How can a small protein hold on to an exposed β-strand surrounded by charge? This site on a DUF3052 domain-containing protein from Actinomycetota mixes backbone hydrogen-bonding groups and small hydrophobic side chains with lysines, arginines and a few acids, and a binder must compete with water for every polar partner.

The target sequence is: MTAGYSGTPLFKKLGVKAEHRLVLLHAPSGWEVPELPDGVRVLRRGMAGDVIVAFYKEHKALVKDAPKFTALAPGCALWIAWPRKAGGHVSDIAEQDLRDLLLPTGLVDVKVAALDDDWSGLKFLWRKGS

The starting design, a 67-residue minibinder, is: MEIIRLRFPFPSSDDGDDGFYAYHADGAKSPEEAFESFKDYVNVEDMEEEDVRNVYLFLIEYFKYFA

Folding the sequences together gives this model.
């Protein structure tokens, strides 16, 4: 909870609100968002979330899944998470790889954050008029 | 019309520290003009209110140094 956090709870950093559906795709075992607002439902598959967090360790897996991200509903947020180097991780995913895959679809990145000691996240929303 | 993409704050490490990306029309001459074009590009209703405020504050600082 401490690396990259400036005192903002993770649920607030992600934009999770009461009664939201939070979808966690490929999340590490036991990974969870603490202190969730009332009525949040946590799902582990699909794209029917108000906020979706999708975790990738390998570039190949990210590329394979990228076509399904266009199923994101208007007004909903997609976070792509990849391993932090500061957490001691080696990964073939760079932040620019996410933009290279998603900007052509009309999704645009608006925010980058350390989600915890192990994961960085990049938040995508639909560009206006998409 | 070309879109300029800016990251705020500028990166200070190899990993992503917390930051925001602003988009504005090339040729904007004030933070207000840039922010209006940002709102035309990104639906700010889909962003957290604090994040929208931070984008505007960063544009103000940006134009101070480059005006």
């Amino acid at each position: 909870m401490t690396a990259g956090y400036s005192g903002t709870p993770l649920f607030k950093k992600l934009g999770v609100k009461a009664e939201h559906r939070l979808v966690l795709l490929h999340a590490p075992s036991g990974w969870e968002v603490p202190e969730l607002p009332d009525g949040v439902r946590v799902l582990r598959r699909g794209m029917a979330g108000d906020v979706i967090v999708a975790f990738y360790k390998e570039h190949k897996a990210l590329v394979k899944d990228a076509p399904k991200f266009t199923a994101l509903a208007p007004g909903c947020a997609l976070w792509i998470a990849w391993p932090r180097k500061a957490g001691g991780h080696v990964s073939d995913i760079a932040e620019q790889d996410l933009r290279d895959l998603l900007l052509p679809t009309g999704l645009v990145d608006v925010k980058v954050a350390a989600l915890d000691d192990d994961w960085s996240g990049l938040k995508f929303l639909w560009r206006k008029g998409s | 019309m070309e879109i300029i993409r800016l990251r705020f704050p500028f990166p200070s490490s190899d990993d992503g520290d917390d930051g925001f990306y602003a988009y504005h029309a090339d040729g904007a001459k004030s933070p207000e003009e840039a922010f209006e074009s940002f709102k035309d590009y990104v639906n700010v209703e889909d962003m957290e209110e604090e994040d929208v405020r931070n984008v505007y504050l960063f544009l103000i600082e940006y134009f101070k140094y480059f005006a």

All structures and outcomes here come from computation, with no affinity measured. The binder's second strand pairs with target V110 and V112. Each trial alters the baseline, meaning the best binder so far.

## Trial 1: position 20

What does F20L do in the pairing strand? It is predicted to boost binding, and it enters the baseline. Both phenylalanine and leucine rest against target K111, so the partner is unchanged. Leucine may simply fit the lysine's hydrocarbon stem better than a rigid ring does.

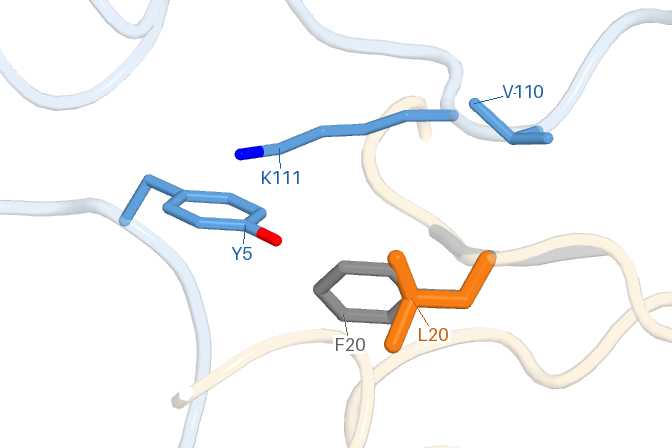
F20L is shown with the old side chain gray, the new one orange, and target Y5, V110 and K111 blue. Dashes in these pictures mark polar contacts in a single prediction; a bond that most other predictions lack is treated as absent in the text.

## Trial 2: positions 20, 40 and 46

How do L20M, D40S and D46E fare together? Predicted affinity decreases sharply, and the baseline stays. Methionine still meets target K111, and position 40 still only grazes target K128. Binder E46 gains a hydrogen bond to the backbone of target G75 but leaves target L125. These modest changes do not explain so large a drop.

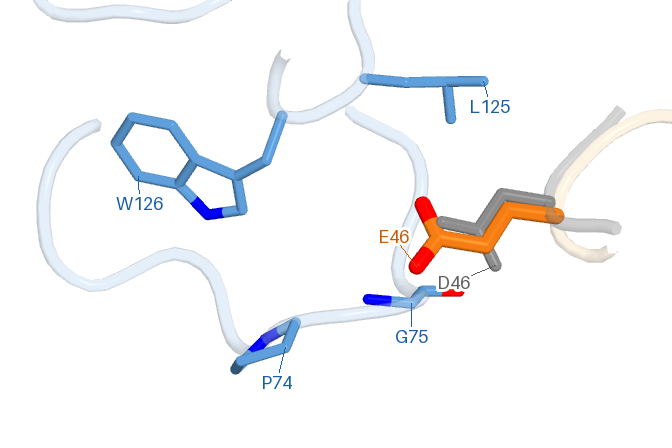
D46E is shown with target G75 and L125.

## Trial 3: positions 10, 17 and 46

What if D46E comes with F10W and D17E instead? This set is predicted to be helpful and is carried forward. Position 10 has no lasting target contact either way, E17 preserves the salt bridge to target R84, and E46 again leaves target L125. Binder D15 gains contacts with target K85 and E95, hinting at a rearranged loop, though no single substitution can take the credit.

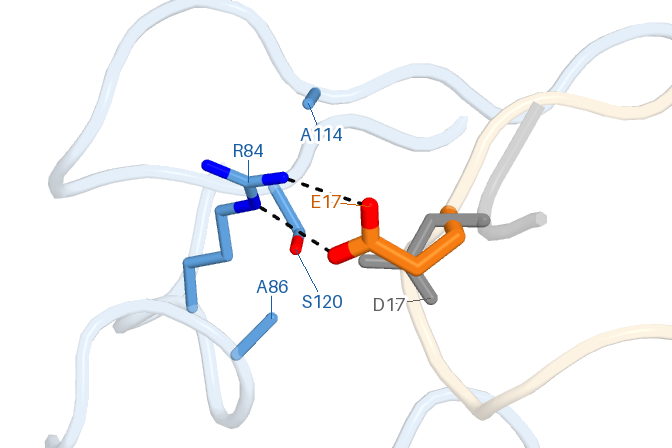
D17E is shown with target R84, A86, A114 and S120.

## Trial 4: positions 5, 20 and 51

What follows from R5W, L20F and D51Q? They are predicted to be very harmful and are dropped. The variant cannot be placed reliably, so its contacts are unknown. In the baseline, binder R5 lies against target R99, while binder L20 and D51 both hold target K111, the latter through a salt bridge. Disturbing both partners of that lysine is a plausible cause.

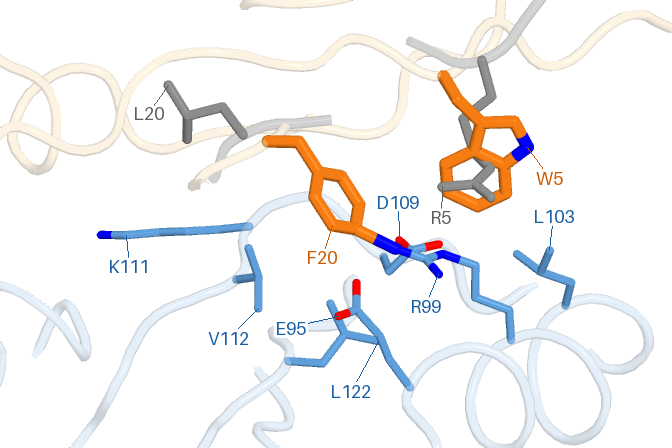
R5W and L20F are shown with target R99, D109 and K111.

## Trial 5: positions 15, 18 and 41

Where do D15K, D18Y and Y41T lead? They are predicted to diminish binding greatly, so none is kept. Position 15 loses its salt bridge to target K85, and position 18 loses its own to target K13. Binder T41 retains the backbone hydrogen bond with target K128 but no longer reaches target V108. Removing acids that face lysines probably contributes.

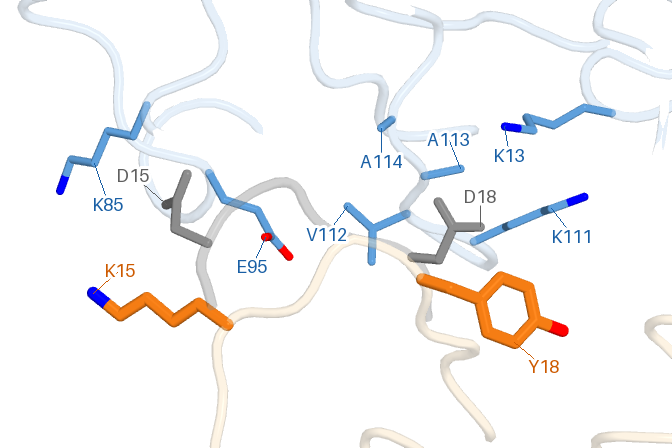
D18Y and D15K are shown with target K13, K85, E95 and A113.

## Trial 6: positions 18 to 20

How does the interface respond to D18V, G19W and L20Y? Predicted affinity decreases steeply, leaving the baseline in place. Binder W19 keeps the backbone pairing with target V112, and binder Y20 still meets target K111. Valine touches target A113 but cannot reproduce aspartate's polar bonds to target Y5, K13 and A114. That loss is a likely factor, although the added bulk may also matter.

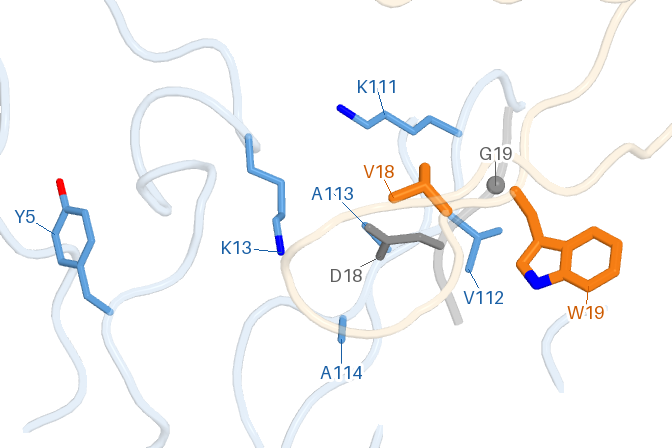
D18V and G19W are shown with target Y5, K13, V112 and A114.

## Trial 7: positions 5, 43 and 46

What is the effect of R5E, N43Q and E46D? The combination is predicted to be strongly harmful and is set aside. Binder E5 turns a like-charge encounter with target R99 into a salt bridge, while positions 43 and 46 stay against target K128 and G75. However, binder D15 loses contacts with target K85 and E95. The cause is unclear, but a new charge pair evidently guarantees nothing.

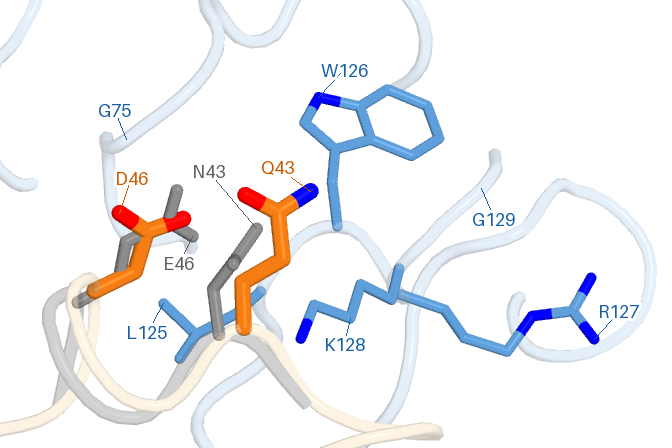
E46D and N43Q are shown with target G75, L125 and K128.

## Trial 8: positions 10, 15 and 46

And if E46D accompanies W10N and D15M? Predicted affinity increases, and this becomes the baseline. Binder D46 regains target L125, and binder N10 brushes target K111. Methionine gives up the salt bridge to target K85 but also removes an acid from beside target E95. Elsewhere, binder E17 and Y21 settle against target A114 and K111, respectively. Better packing or less repulsion could be responsible.

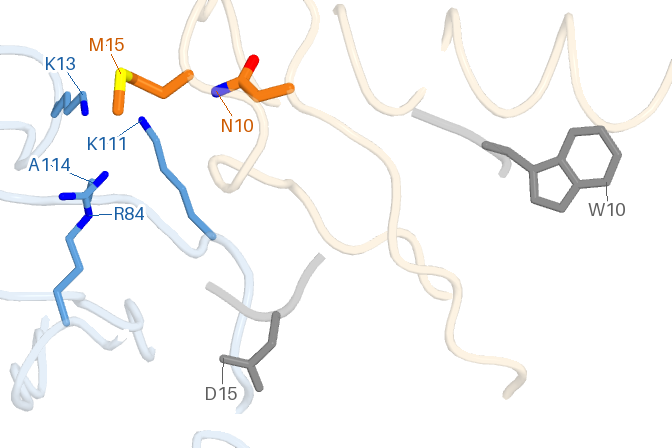
D15M and W10N are shown with target K13, R84, K111 and A114, the old binder overlaid on the new pose.

## Trial 9: position 51

What does D51L do by itself? It is predicted to diminish binding severely, so aspartate stays. The acid both lies against target K111 and forms a salt bridge with it, whereas leucine hardly reaches it. Small gains at target S6 and A114 apparently cannot replace that charge pair.

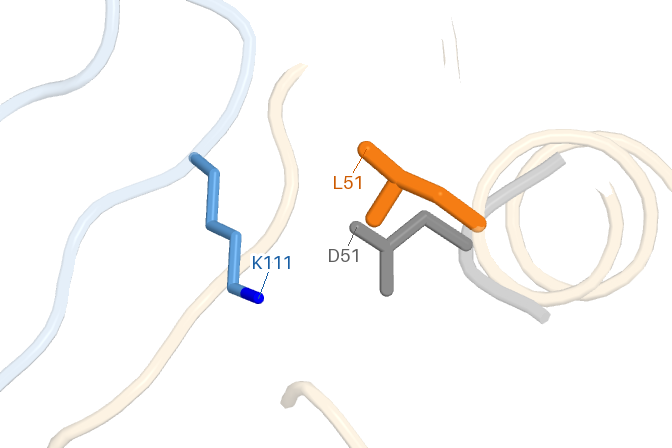
D51L is shown with target K111.

## Trial 10: positions 19, 21 and 40

How do G19M, Y21W and D40E compare with the baseline? They are predicted to be harmful and are not adopted. Binder M19 adds packing with target V112, binder W21 reaches target L122, and position 40 remains peripheral. Tryptophan, however, loses tyrosine's hydrogen bonds to target E95 and R99, which may be worth more than the extra hydrophobic contact.

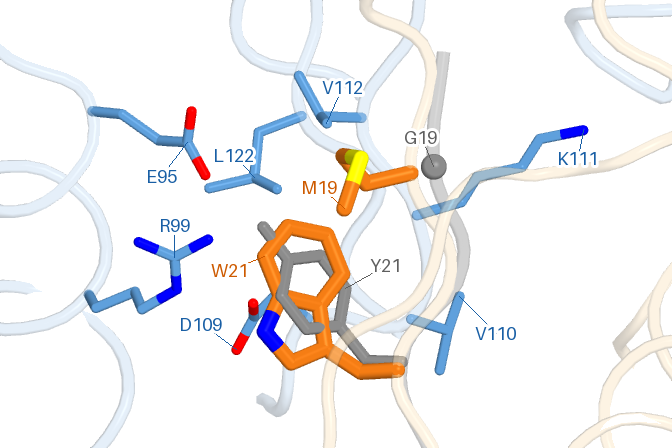
Y21W and G19M are shown with target E95, R99, V112 and L122.

## Trial 11: a ring at 43

What happens with N43Y alone? Predicted affinity decreases greatly, and asparagine is retained. It sits against target K128 in the baseline, but the tyrosine variant yields no trustworthy arrangement to inspect. A large ring may be a poor fit for this loop.

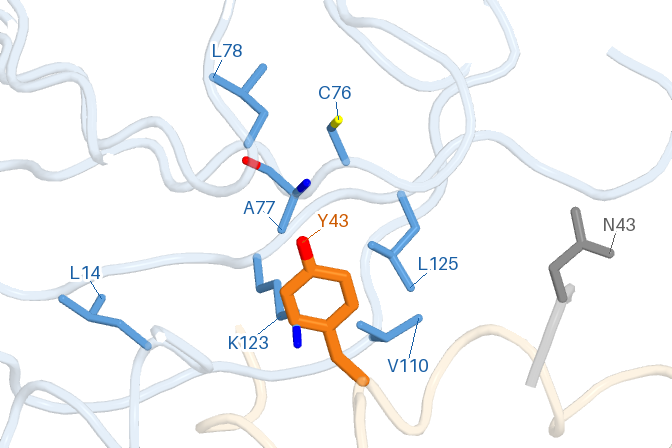
N43Y is overlaid on the earlier design's pose, with target V110, K123 and L125.

## Trial 12: aspartate at 43

What about N43D, which keeps the size and adds a charge? It is predicted to be very harmful and is discarded. An acid might seem suited to target K128, yet D43 holds no steady target contact, the binder shifts, and its Y23 loses packing with target D109. The neutral amide may help shape the loop.

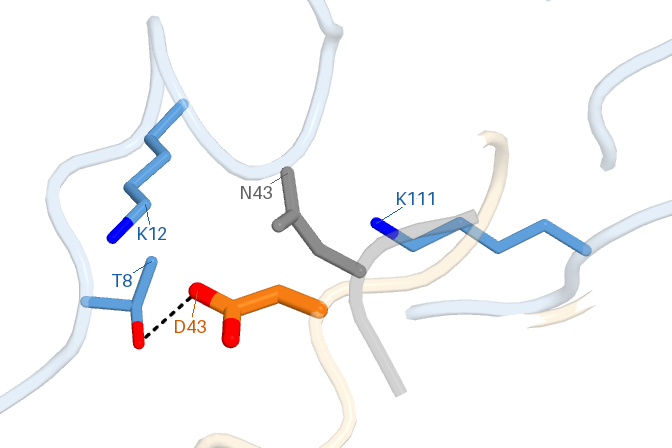
N43D is shown with target T8, K12 and K111, the old binder overlaid on the new pose.

## Trial 13: position 10

What does one extra methylene do in N10Q? It is predicted to diminish binding markedly, so N10 remains. The light touch on target K111 disappears, the binder moves, and its E17 loses both the salt bridge to target R84 and contact with target A114. The effect seems indirect, since earlier baselines carried larger residues here without steady target contact.

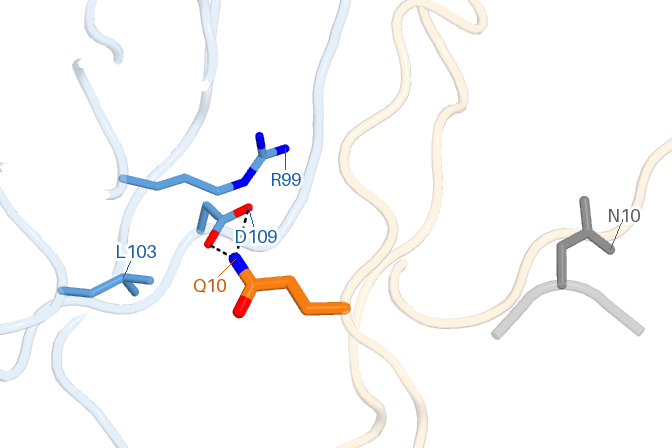
N10Q is shown with target R99, L103 and D109, the old binder overlaid on the new pose.

## Trial 14: alanine at 20

How does trimming the strand with L20A turn out? Predicted affinity decreases sharply, and leucine stays. Alanine only skims target V110 and K111, where leucine packed against the lysine. Together with the first trial, this suggests a preferred size and shape, with alanine too short and phenylalanine less well fitted.

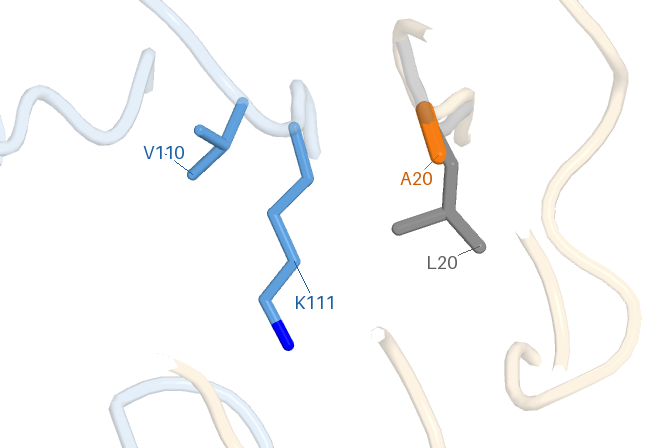
L20A is shown with target V110 and K111.

## Trial 15: glutamate at 43

What comes of a longer acid, N43E? It is predicted to be highly harmful and is not kept. No dependable model of the complex emerges, so the fate of the contact with target K128 is unknown. Every replacement tried here fares poorly, suggesting that asparagine's length and neutrality both count, though glutamine was never tested alone.

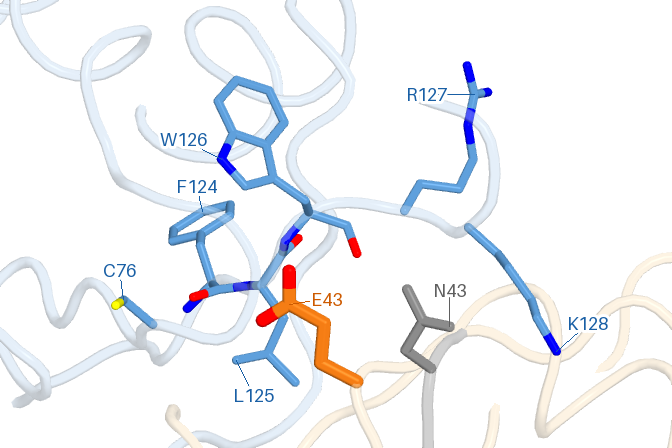
N43E is overlaid on the earlier design's pose, with target L125, R127 and K128.

## Trial 16: positions 14, 17 and 23

What do the leucines of D14L, E17L and Y23L bring? They are predicted to diminish binding drastically, and the baseline stands. The variant's placement is too uncertain to read. Still, leucine can supply neither binder E17's salt bridge to target R84 nor binder Y23's hydrogen bonds to target D109. Binder D14, which only grazed target S6 and G7, seems a less likely cause.

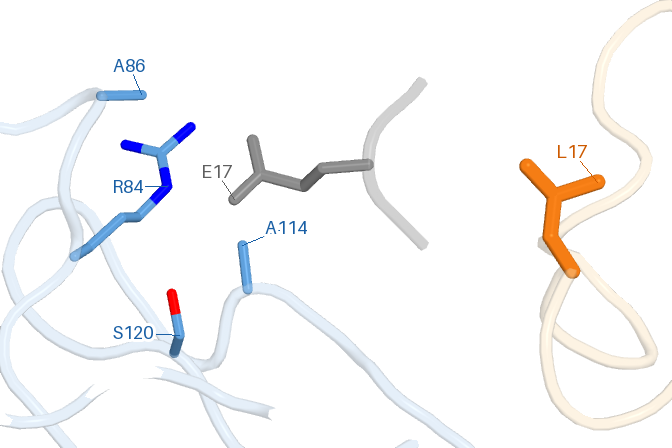
E17L is overlaid on the earlier design's pose, with target R84 and A114.

## Trial 17: positions 7, 15 and 18

How do R7P, M15G and D18T play out? Predicted affinity decreases steeply, and all are dropped. The binder shifts, and none of these positions keeps a stable target contact. Position 18 had the most to lose, including its salt bridge to target K13. Proline may also disrupt the first strand, and glycine may loosen the loop.

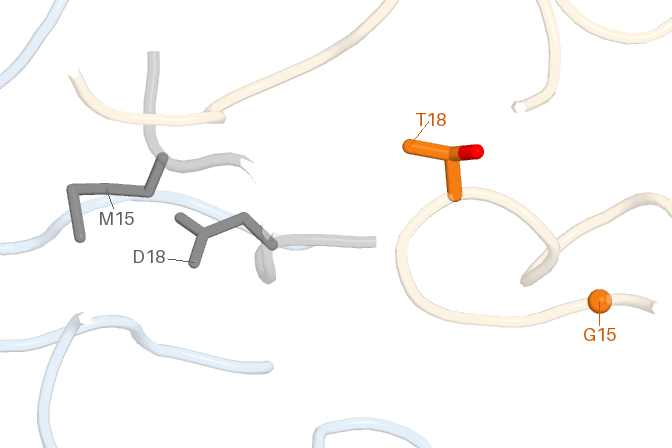
D18T and M15G are shown with the old binder overlaid on the new pose and no target residue near enough to draw.

## Trial 18: position 53

Does the charge reversal R53E make a difference? It is predicted to be harmless, with essentially no change, and the baseline keeps arginine. Neither side chain makes lasting contact with the target from this spot on the second helix, which probably explains the indifference.

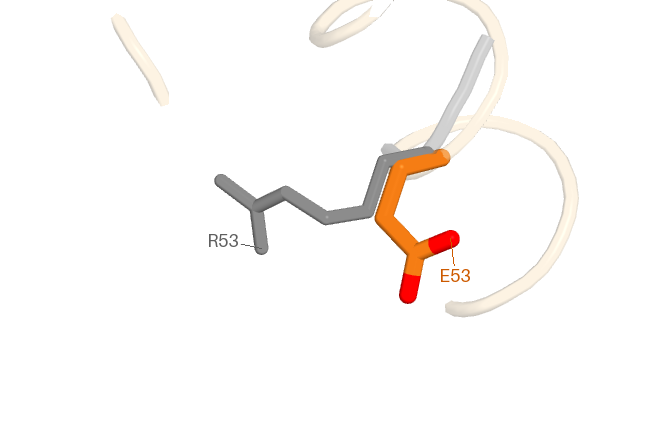
R53E is shown with no target residue near enough to draw.

## What the target wants

The best design overall comes from trial 8. It differs from the start by F10N, D15M, D17E and F20L, is predicted to bind far better, and has a confidently modelled interface.

Its sequence is: MEIIRLRFPNPSSDMGEDGLYAYHADGAKSPEEAFESFKDYVNVEDMEEEDVRNVYLFLIEYFKYFA

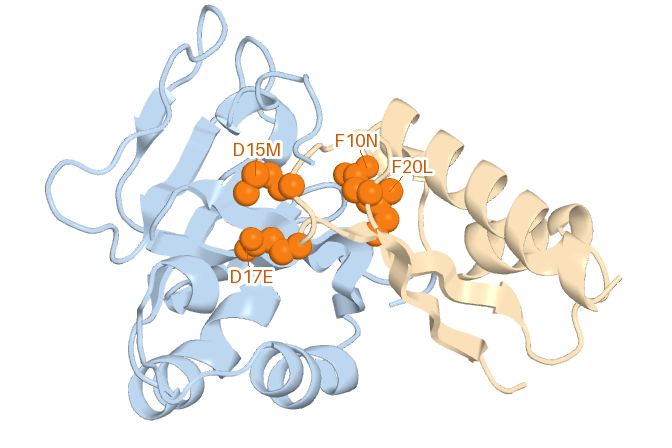
The final complex shows the target in pale blue and the binder in pale orange, with side chains changed from the start as orange spheres.

The predictions favor a binder strand whose G19 and Y21 pair through the backbone with target V112 and V110. Its tyrosines combine packing with hydrogen bonds, binder Y21 to target E95 and R99, and binder Y23 to target D109. Target K111 is best served by leucine at binder position 20 and aspartate at 51, matching its hydrocarbon stem and charged tip.

Around this core, the predictions favor acids at binder positions 17 and 18, facing target R84 and K13, although that evidence comes from combined substitutions. Binder K39 and Y41 hold target K128 through their backbones, with asparagine preferred nearby at 43. The changes to avoid are removing the acids at 17, 18 or 51, trading the strand tyrosines' hydrogen bonds for hydrophobic contact, shrinking L20, replacing N43, and lengthening N10 to glutamine.